# Sequence changes in a 63-residue minibinder against a Chloroflexota dehydratase

The target is a dehydratase from Chloroflexota, and the sequence shown may be only one domain of it. The binder is a 63-residue minibinder. Every structure and every binding outcome below is computed; none has been measured.

Target sequence: MSESNTIPKSLQEAIGTESKKLSNDIEKGAIRRFAEAIEDNNPLYVDENYAKSIGYRNVIAPPTFLRSVQTDPLPDHIKSPYSAVVDGGSVWEYFSPVCAGDIITTITTFENVFDRDGRLGNMIFLIKTTRYTNQLSELVATQTTTSITYEPKKEN

Starting binder sequence: MKVFIQDVNTLEQIELNLTKEELKQLLDSVEVEEMDVEYGILMVVFLYNGKRYLLVAHVNDEQ

The site on the target is built mostly from strands: A84 to V91, F114 to R116, F125, and T146, I148 and Y150. Loop residues G118, R119, L120 and P152 complete it. It combines a nonpolar surface (V86, L120, F125, I148), an aromatic residue with a polar hydroxyl (Y150), and two positive charges (R116, R119).

The binder meets this site with residues from all five of its strands. Each round below tests one or two replacements in the current lead, which at first is the starting design.

## 1. Round 1: Q6L/E38D

Q6, on binder strand 1, hydrogen-bonds through its side chain to the backbone of target V85 and to Y150. E38, on strand 3, forms a salt bridge with target R116. The first replacement makes position 6 nonpolar; the second shortens the acid at 38.

The predicted verdict on Q6L/E38D is a loss, and the starting design stays the lead. L6 now rests against V86 and Y150 without either hydrogen bond, while D38 keeps its salt bridge. The lost polar contacts at position 6 may explain the result, though the two replacements are not separated.

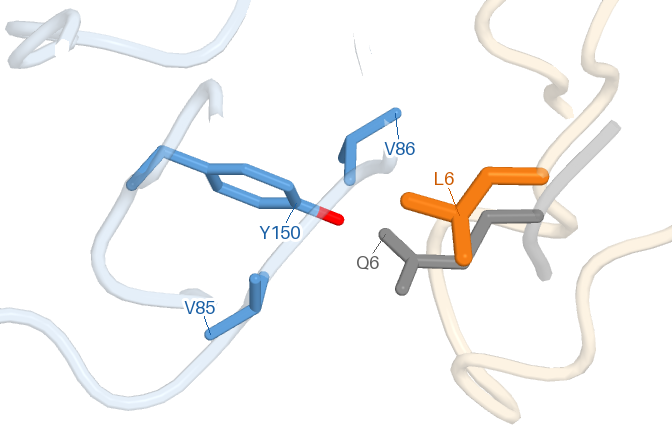
Close-up of Q6L, with the old side chain in gray, the new one in orange and target residues V85, V86 and Y150 in blue. The close-ups each come from a single predicted structure, whose polar contacts are dashed; the description keeps to bonds found in a majority of the models.

## 2. Round 2: L11V/E34M

L11, on strand 2, sits against target A84 and P152. E34, on strand 3, lies along G118 and R119 and hydrogen-bonds to the backbone of R119. The replacements trim the first side chain and remove the charge from the second.

The binder with L11V/E34M is predicted to underperform the current lead, which is unchanged. V11 keeps A84 but loses P152, and M34 keeps only nonpolar contact with R119. Methionine cannot offer the acid's charge to an arginine, a plausible part of the loss, but the smaller V11 may contribute too.

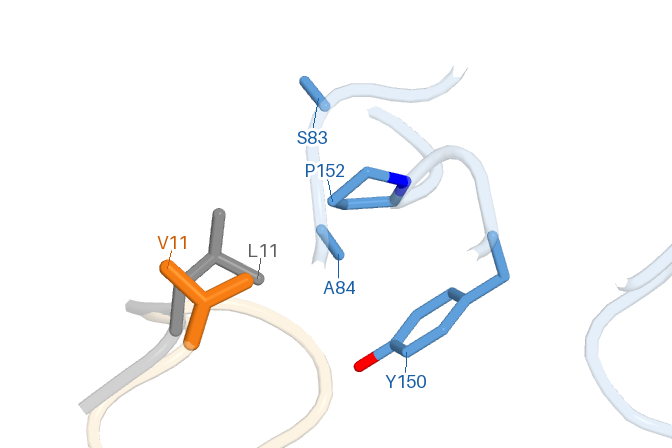
Close-up of L11V, with target residues S83, A84, Y150 and P152.

## 3. Round 3: L54K

L54, on strand 5, is in contact with target V86, L120, M123 and Y150. The replacement puts a positively charged chain in this largely nonpolar setting.

L54K likely disfavors complex formation, and by a large margin in the predictions. The lead stays as it was. The model finds no reliable placement for this variant, so no contacts can be read for K54. The likely reason is the cost of burying a charge among nonpolar neighbors.

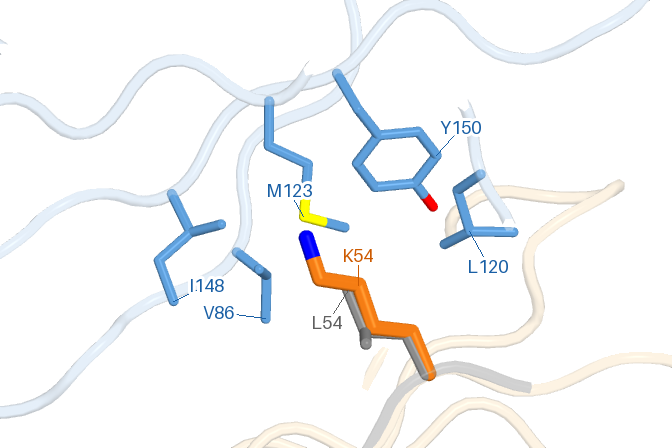
Close-up of L54K laid onto the earlier design's pose, with target residues V86, L120, M123, I148 and Y150.

## 4. Round 4: V45F

V45, on strand 4, touches target R119 and L120. Phenylalanine is also nonpolar but considerably larger.

Seemingly, the V45F variant's predicted affinity for the target is lower than that of the current lead, which is retained. F45 keeps both contacts and adds M123, yet E34 loses its packing against G118 and R119, and I41 loses G88. The added bulk may disturb its neighbors more than the extra contact repays.

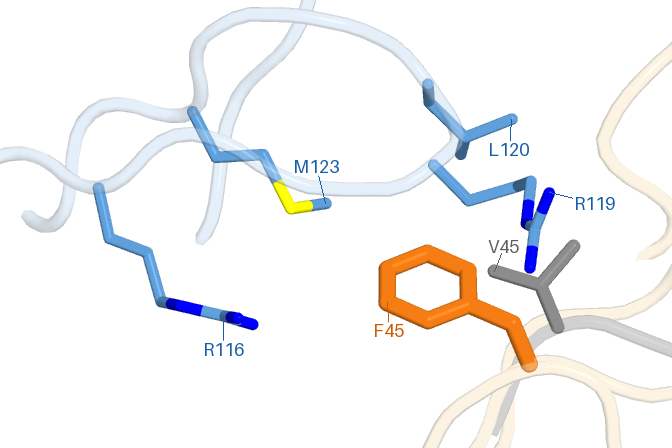
Close-up of V45F, with target residues R116, R119, L120 and M123.

## 5. Round 5: M43T/H58N

M43, on strand 4, contacts target F125 and I148. H58, on strand 5, leans on V91. Both replacements are smaller, and T43 brings a hydroxyl in place of a nonpolar chain.

In silico, the affinity of the M43T/H58N variant improves over that of the current lead, so both replacements are carried forward. T43 hydrogen-bonds to R116 and still touches F125, while N58 makes only slight contact with G88 and V91. The new polar contact with R116 may help, but the pair was tested only together, so neither replacement can be credited alone.

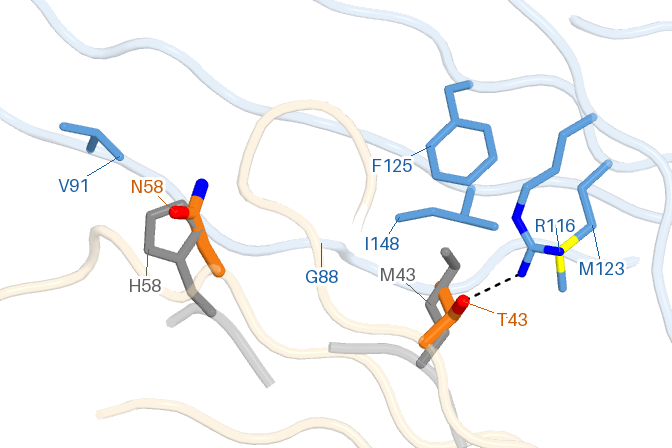
Close-up of M43T and H58N, with target residues G88, V91, R116, M123, F125 and I148.

## 6. Round 6: L54A

Position 54 comes up again in the new lead, where L54 contacts target L120, M123 and Y150. Alanine keeps the nonpolar character but removes most of the side chain.

The L54A variant binds the target worse, probably, according to the model, and the lead from round 5 stands. A54 has only a faint contact with L120. The likely cause is lost nonpolar contact, since alanine is too small to replace what leucine covers.

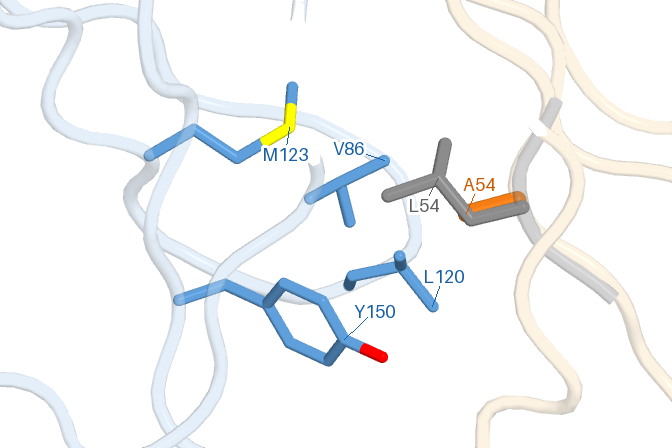
Close-up of L54A, with target residues V86, L120, M123 and Y150.

## 7. Round 7: L54Y

The same leucine, with the same three contacts, is now replaced by a large aromatic residue carrying a hydroxyl.

The predicted verdict on L54Y is a heavy loss, and the lead does not change. Y54 reaches V86, L120, M123 and I148, but I41 loses F125 and I148, and T43 loses its hydrogen bond to R116. Tyrosine's size probably displaces these neighbors, so more contacts at one position do not mean a better interface.

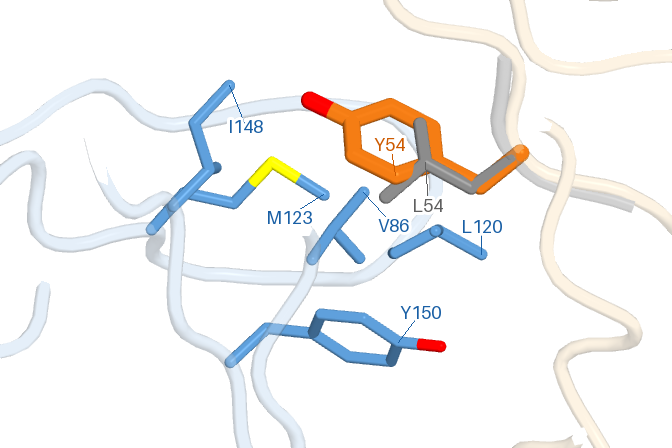
Close-up of L54Y, with target residues V86, L120, M123, I148 and Y150.

## 8. Round 8: E38A

E38 still forms its salt bridge with target R116, a residue that D36 and T43 also engage. Alanine removes the charge and most of the side chain.

The binder with E38A is predicted to outbind the current lead and replaces it. A38 rests against R116, and nearby Y39 gains contact with F125 and a hydrogen bond to the backbone of D115. One reading is that R116 is already served by D36, which makes a second acid dispensable.

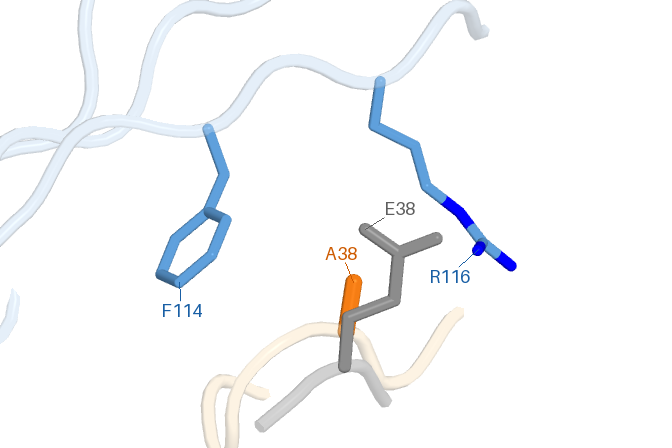
Close-up of E38A, with target residues F114 and R116.

## 9. Round 9: D36E/R52F

D36, on strand 3, holds a salt bridge with target R116. R52, on strand 5, lies near R119, which has the same charge. The replacements lengthen the acid and exchange the arginine for a nonpolar aromatic.

D36E/R52F likely disfavors complex formation in the model's estimate, so the lead remains. E36 touches R116 without the salt bridge, E34 forms one with R116 instead, and F52 scarcely meets R119. Removing a like-charge pairing does not rescue the variant; the longer acid may fit less well, but the pair leaves this open.

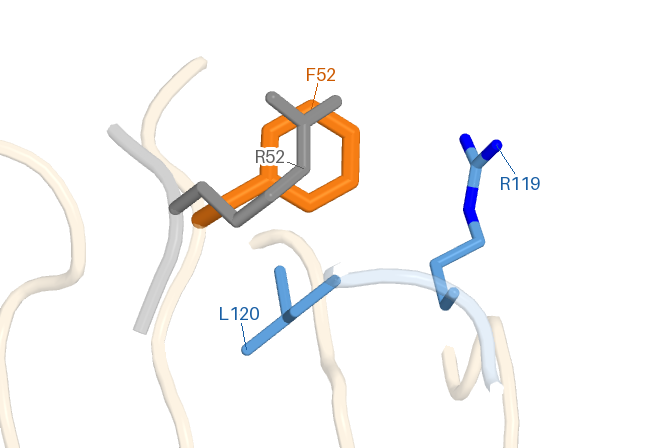
Close-up of R52F, with target residues R119 and L120.

## 10. Round 10: Y39Q

Y39, in a binder loop, contacts target F114 and F125 and hydrogen-bonds to the backbone of D115. Glutamine is polar but smaller and not aromatic.

Seemingly, the Y39Q variant's predicted affinity is about the same as that of the current lead, which is kept. Q39 retains only F114, while A38 gains F114 and T43 regains F125. These gains may offset the lost contacts.

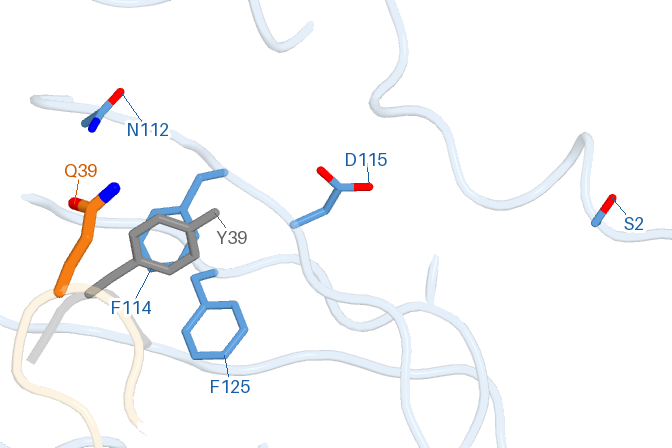
Close-up of Y39Q, with target residues S2, N112, F114, D115 and F125.

## 11. Round 11: V56A

V56, on strand 5, packs against target V86 and I148. Alanine is a smaller nonpolar residue.

In silico, the V56A variant's affinity improves over that of the current lead, and A56 is carried forward. A56 itself makes only light contact with V86, D87, G88 and I148. Elsewhere, Q13 gains contact with V86 and hydrogen bonds to the backbones of V85 and D87. The smaller residue may allow this rearrangement, though the contacts alone do not prove it.

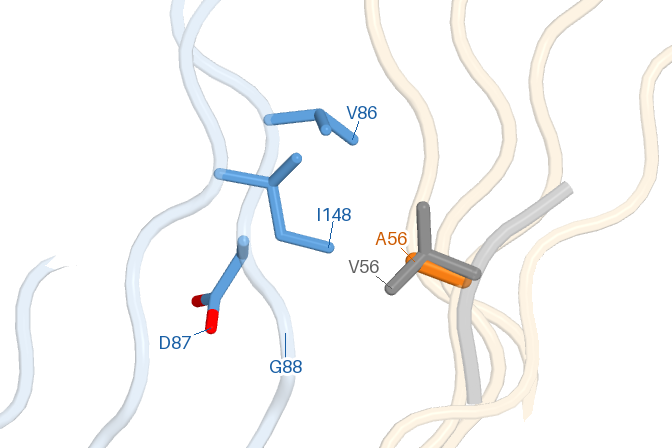
Close-up of V56A, with target residues V86, D87, G88 and I148.

## 12. Round 12: D36R

D36 again pairs with target R116. This replacement reverses its charge.

The D36R variant binds the target much worse, probably, in the model's view, and the lead is unchanged. R36 lies near R116 and hydrogen-bonds to the backbone of D117, while Q13 loses both of its backbone hydrogen bonds. Repulsion between two positive charges is the likeliest reason.

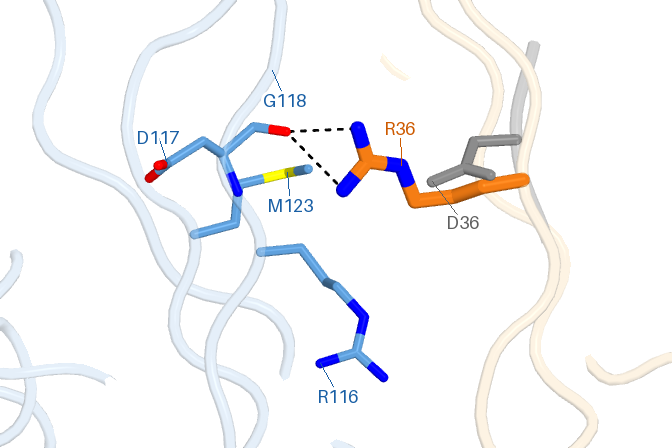
Close-up of D36R, with target residues R116, D117, G118 and M123.

## 13. Round 13: E33D/D36G

E33, on strand 3, forms a salt bridge with target R119, and D36 forms one with R116. The replacements shorten the first acid and remove the second side chain entirely.

The predicted verdict on E33D/D36G is a loss, leaving the lead in place. D33 keeps its salt bridge, whereas G36 has no lasting contact with the target. The missing charge opposite R116 is a reasonable suspect, although the shorter acid at 33 cannot be cleared.

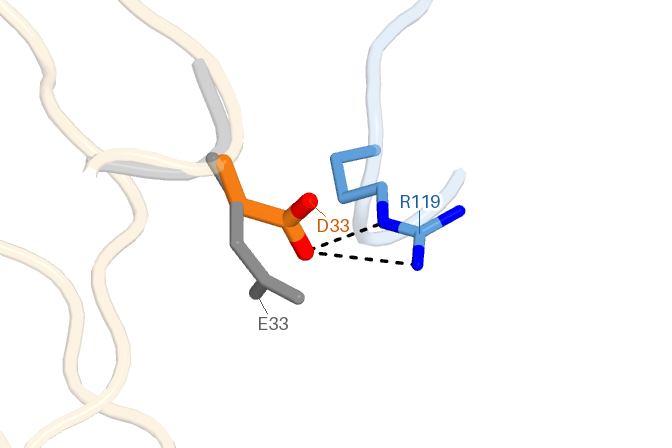
Close-up of E33D, with target residue R119.

## 14. Round 14: V8T/V45G

V8, in a loop, touches target L120 and Y150; V45 covers R119 and L120. One replacement adds a hydroxyl, and the other strips away a side chain.

The binder with V8T/V45G is predicted to underperform the current lead by a wide margin, and the lead stays. T8 keeps both contacts, but G45 has none that lasts. Lost nonpolar cover at 45 is the more visible change, though the two were not tested apart.

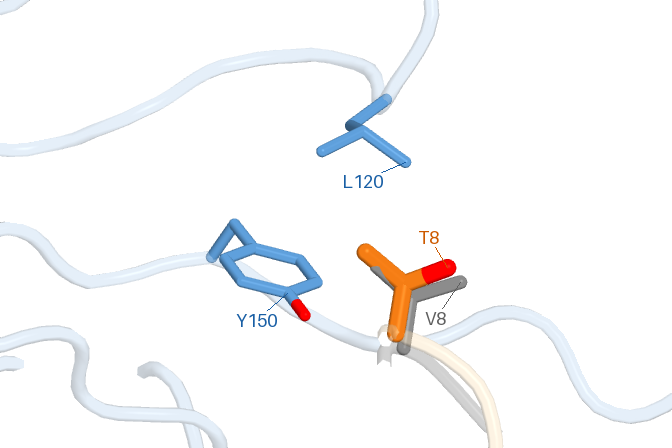
Close-up of V8T, with target residues L120 and Y150.

## 15. Round 15: A57D

A57, on strand 5, only grazes target G88. Aspartate adds size and a negative charge.

A57D likely disfavors complex formation, by the model's estimate, and is not kept. D57 has no steady contact with the target, and neighboring N58 loses its backbone-to-backbone hydrogen bond with G88. That loss may contribute, but the contacts explain the result only partly.

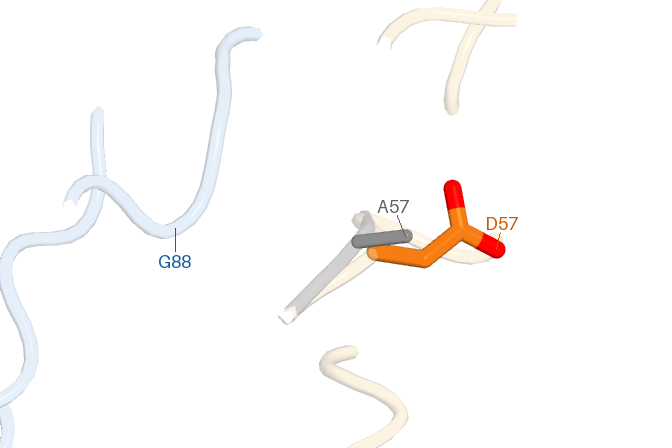
Close-up of A57D, with target residue G88.

## 16. Round 16: Q6M/N60S

Q6 hydrogen-bonds to the V85 backbone and to Y150, and also touches V86. N60, in a loop, has slight contact with target V91. The replacements make position 6 nonpolar and position 60 smaller.

Seemingly, the Q6M/N60S variant's predicted affinity is lower than that of the current lead, which holds. M6 contacts V85, V86 and Y150 but makes no hydrogen bonds, while S60 touches V91 as lightly as before. Lost polar pairing at 6 is the likelier cause.

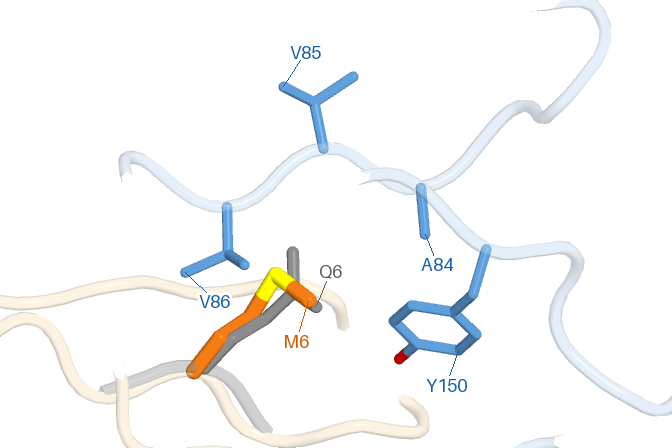
Close-up of Q6M, with target residues A84, V85, V86 and Y150.

## 17. Round 17: V45I

V45 still covers target R119 and L120. Isoleucine is slightly larger, with the same nonpolar, branched character.

In silico, the V45I variant's affinity is on par with that of the current lead, so V45 is retained. I45 makes the same two contacts, which fits so modest a change in size.

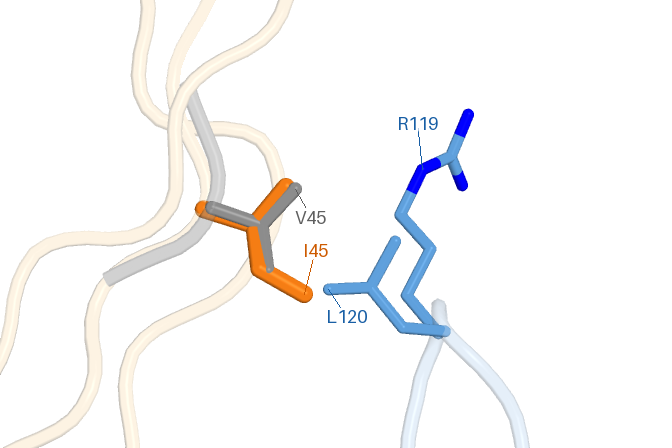
Close-up of V45I, with target residues R119 and L120.

## 18. Round 18: V8D/A38W

V8 packs against target L120 and Y150, and A38 against R116. The replacements introduce a charge at 8 and a large aromatic at 38.

The V8D/A38W variant binds the target worse, probably, as modelled, and the lead is unchanged. D8 hydrogen-bonds to Y150 but loses L120, W38 adds F114, and Q6 loses its bond to the V85 backbone. A charge replacing a nonpolar contact may hurt, but W38 could share the blame.

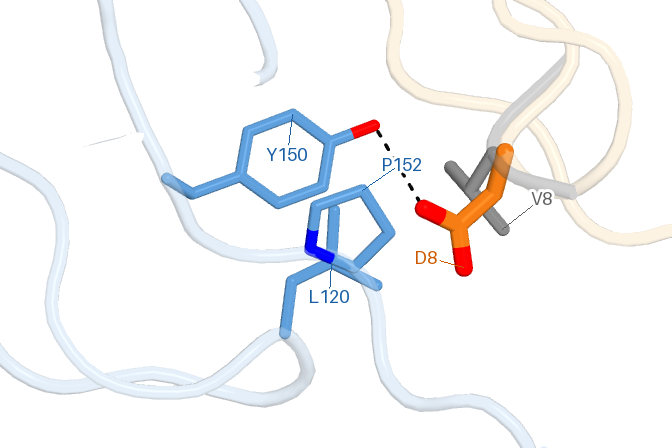
Close-up of V8D, with target residues L120, Y150 and P152.

## The final design

The best design overall is the lead from round 11, which carries M43T, H58N, E38A and V56A. Its predicted binding is far better than that of the starting design.

Final binder sequence: MKVFIQDVNTLEQIELNLTKEELKQLLDSVEVEEMDVAYGILTVVFLYNGKRYLLAANVNDEQ

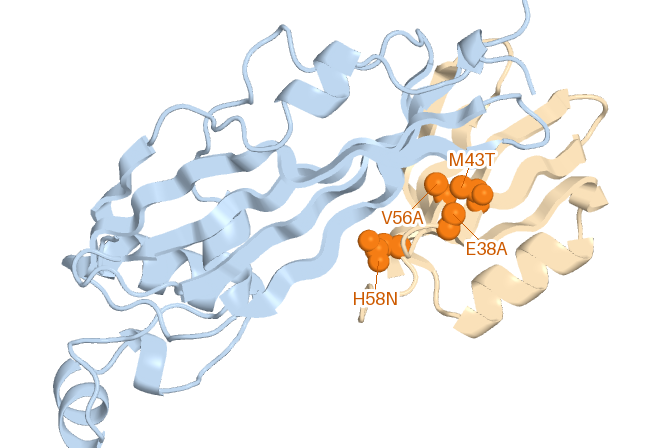
The whole final complex, with the target in pale blue, the binder in pale orange and the side chains that differ from the start shown as orange spheres.

## What this target wants from a binder

The predictions favor a nonpolar center. Position 54 gives the clearest lesson: leucine suits the surface around L120 and Y150, while alanine appears too small, tyrosine too large and lysine wrongly charged. Position 45 favors a mid-sized branched residue. Valine and isoleucine are equivalent there and phenylalanine is worse; glycine also fares badly, though only alongside V8T.

Around that center, the target's arginines favor well-placed acids. D36 opposite R116 matters most: reversing its charge is heavily penalized, and the glutamate and glycine variants also lose, each with a second replacement. E33 and E34 engage R119, but neither was tested alone. More acid is not always better, since E38 gives way to alanine with a predicted gain.

At position 6, a side chain that can hydrogen-bond to Y150 and the V85 backbone looks preferable to a nonpolar one, although both tests included another replacement. Small residues are favored at 56 and, as a pair, T43 and N58 are favored too. Y39 tolerates glutamine.

What to avoid is a charge in the nonpolar center, a positive charge facing R116, and bulk that gains contacts of its own while costing its neighbors theirs.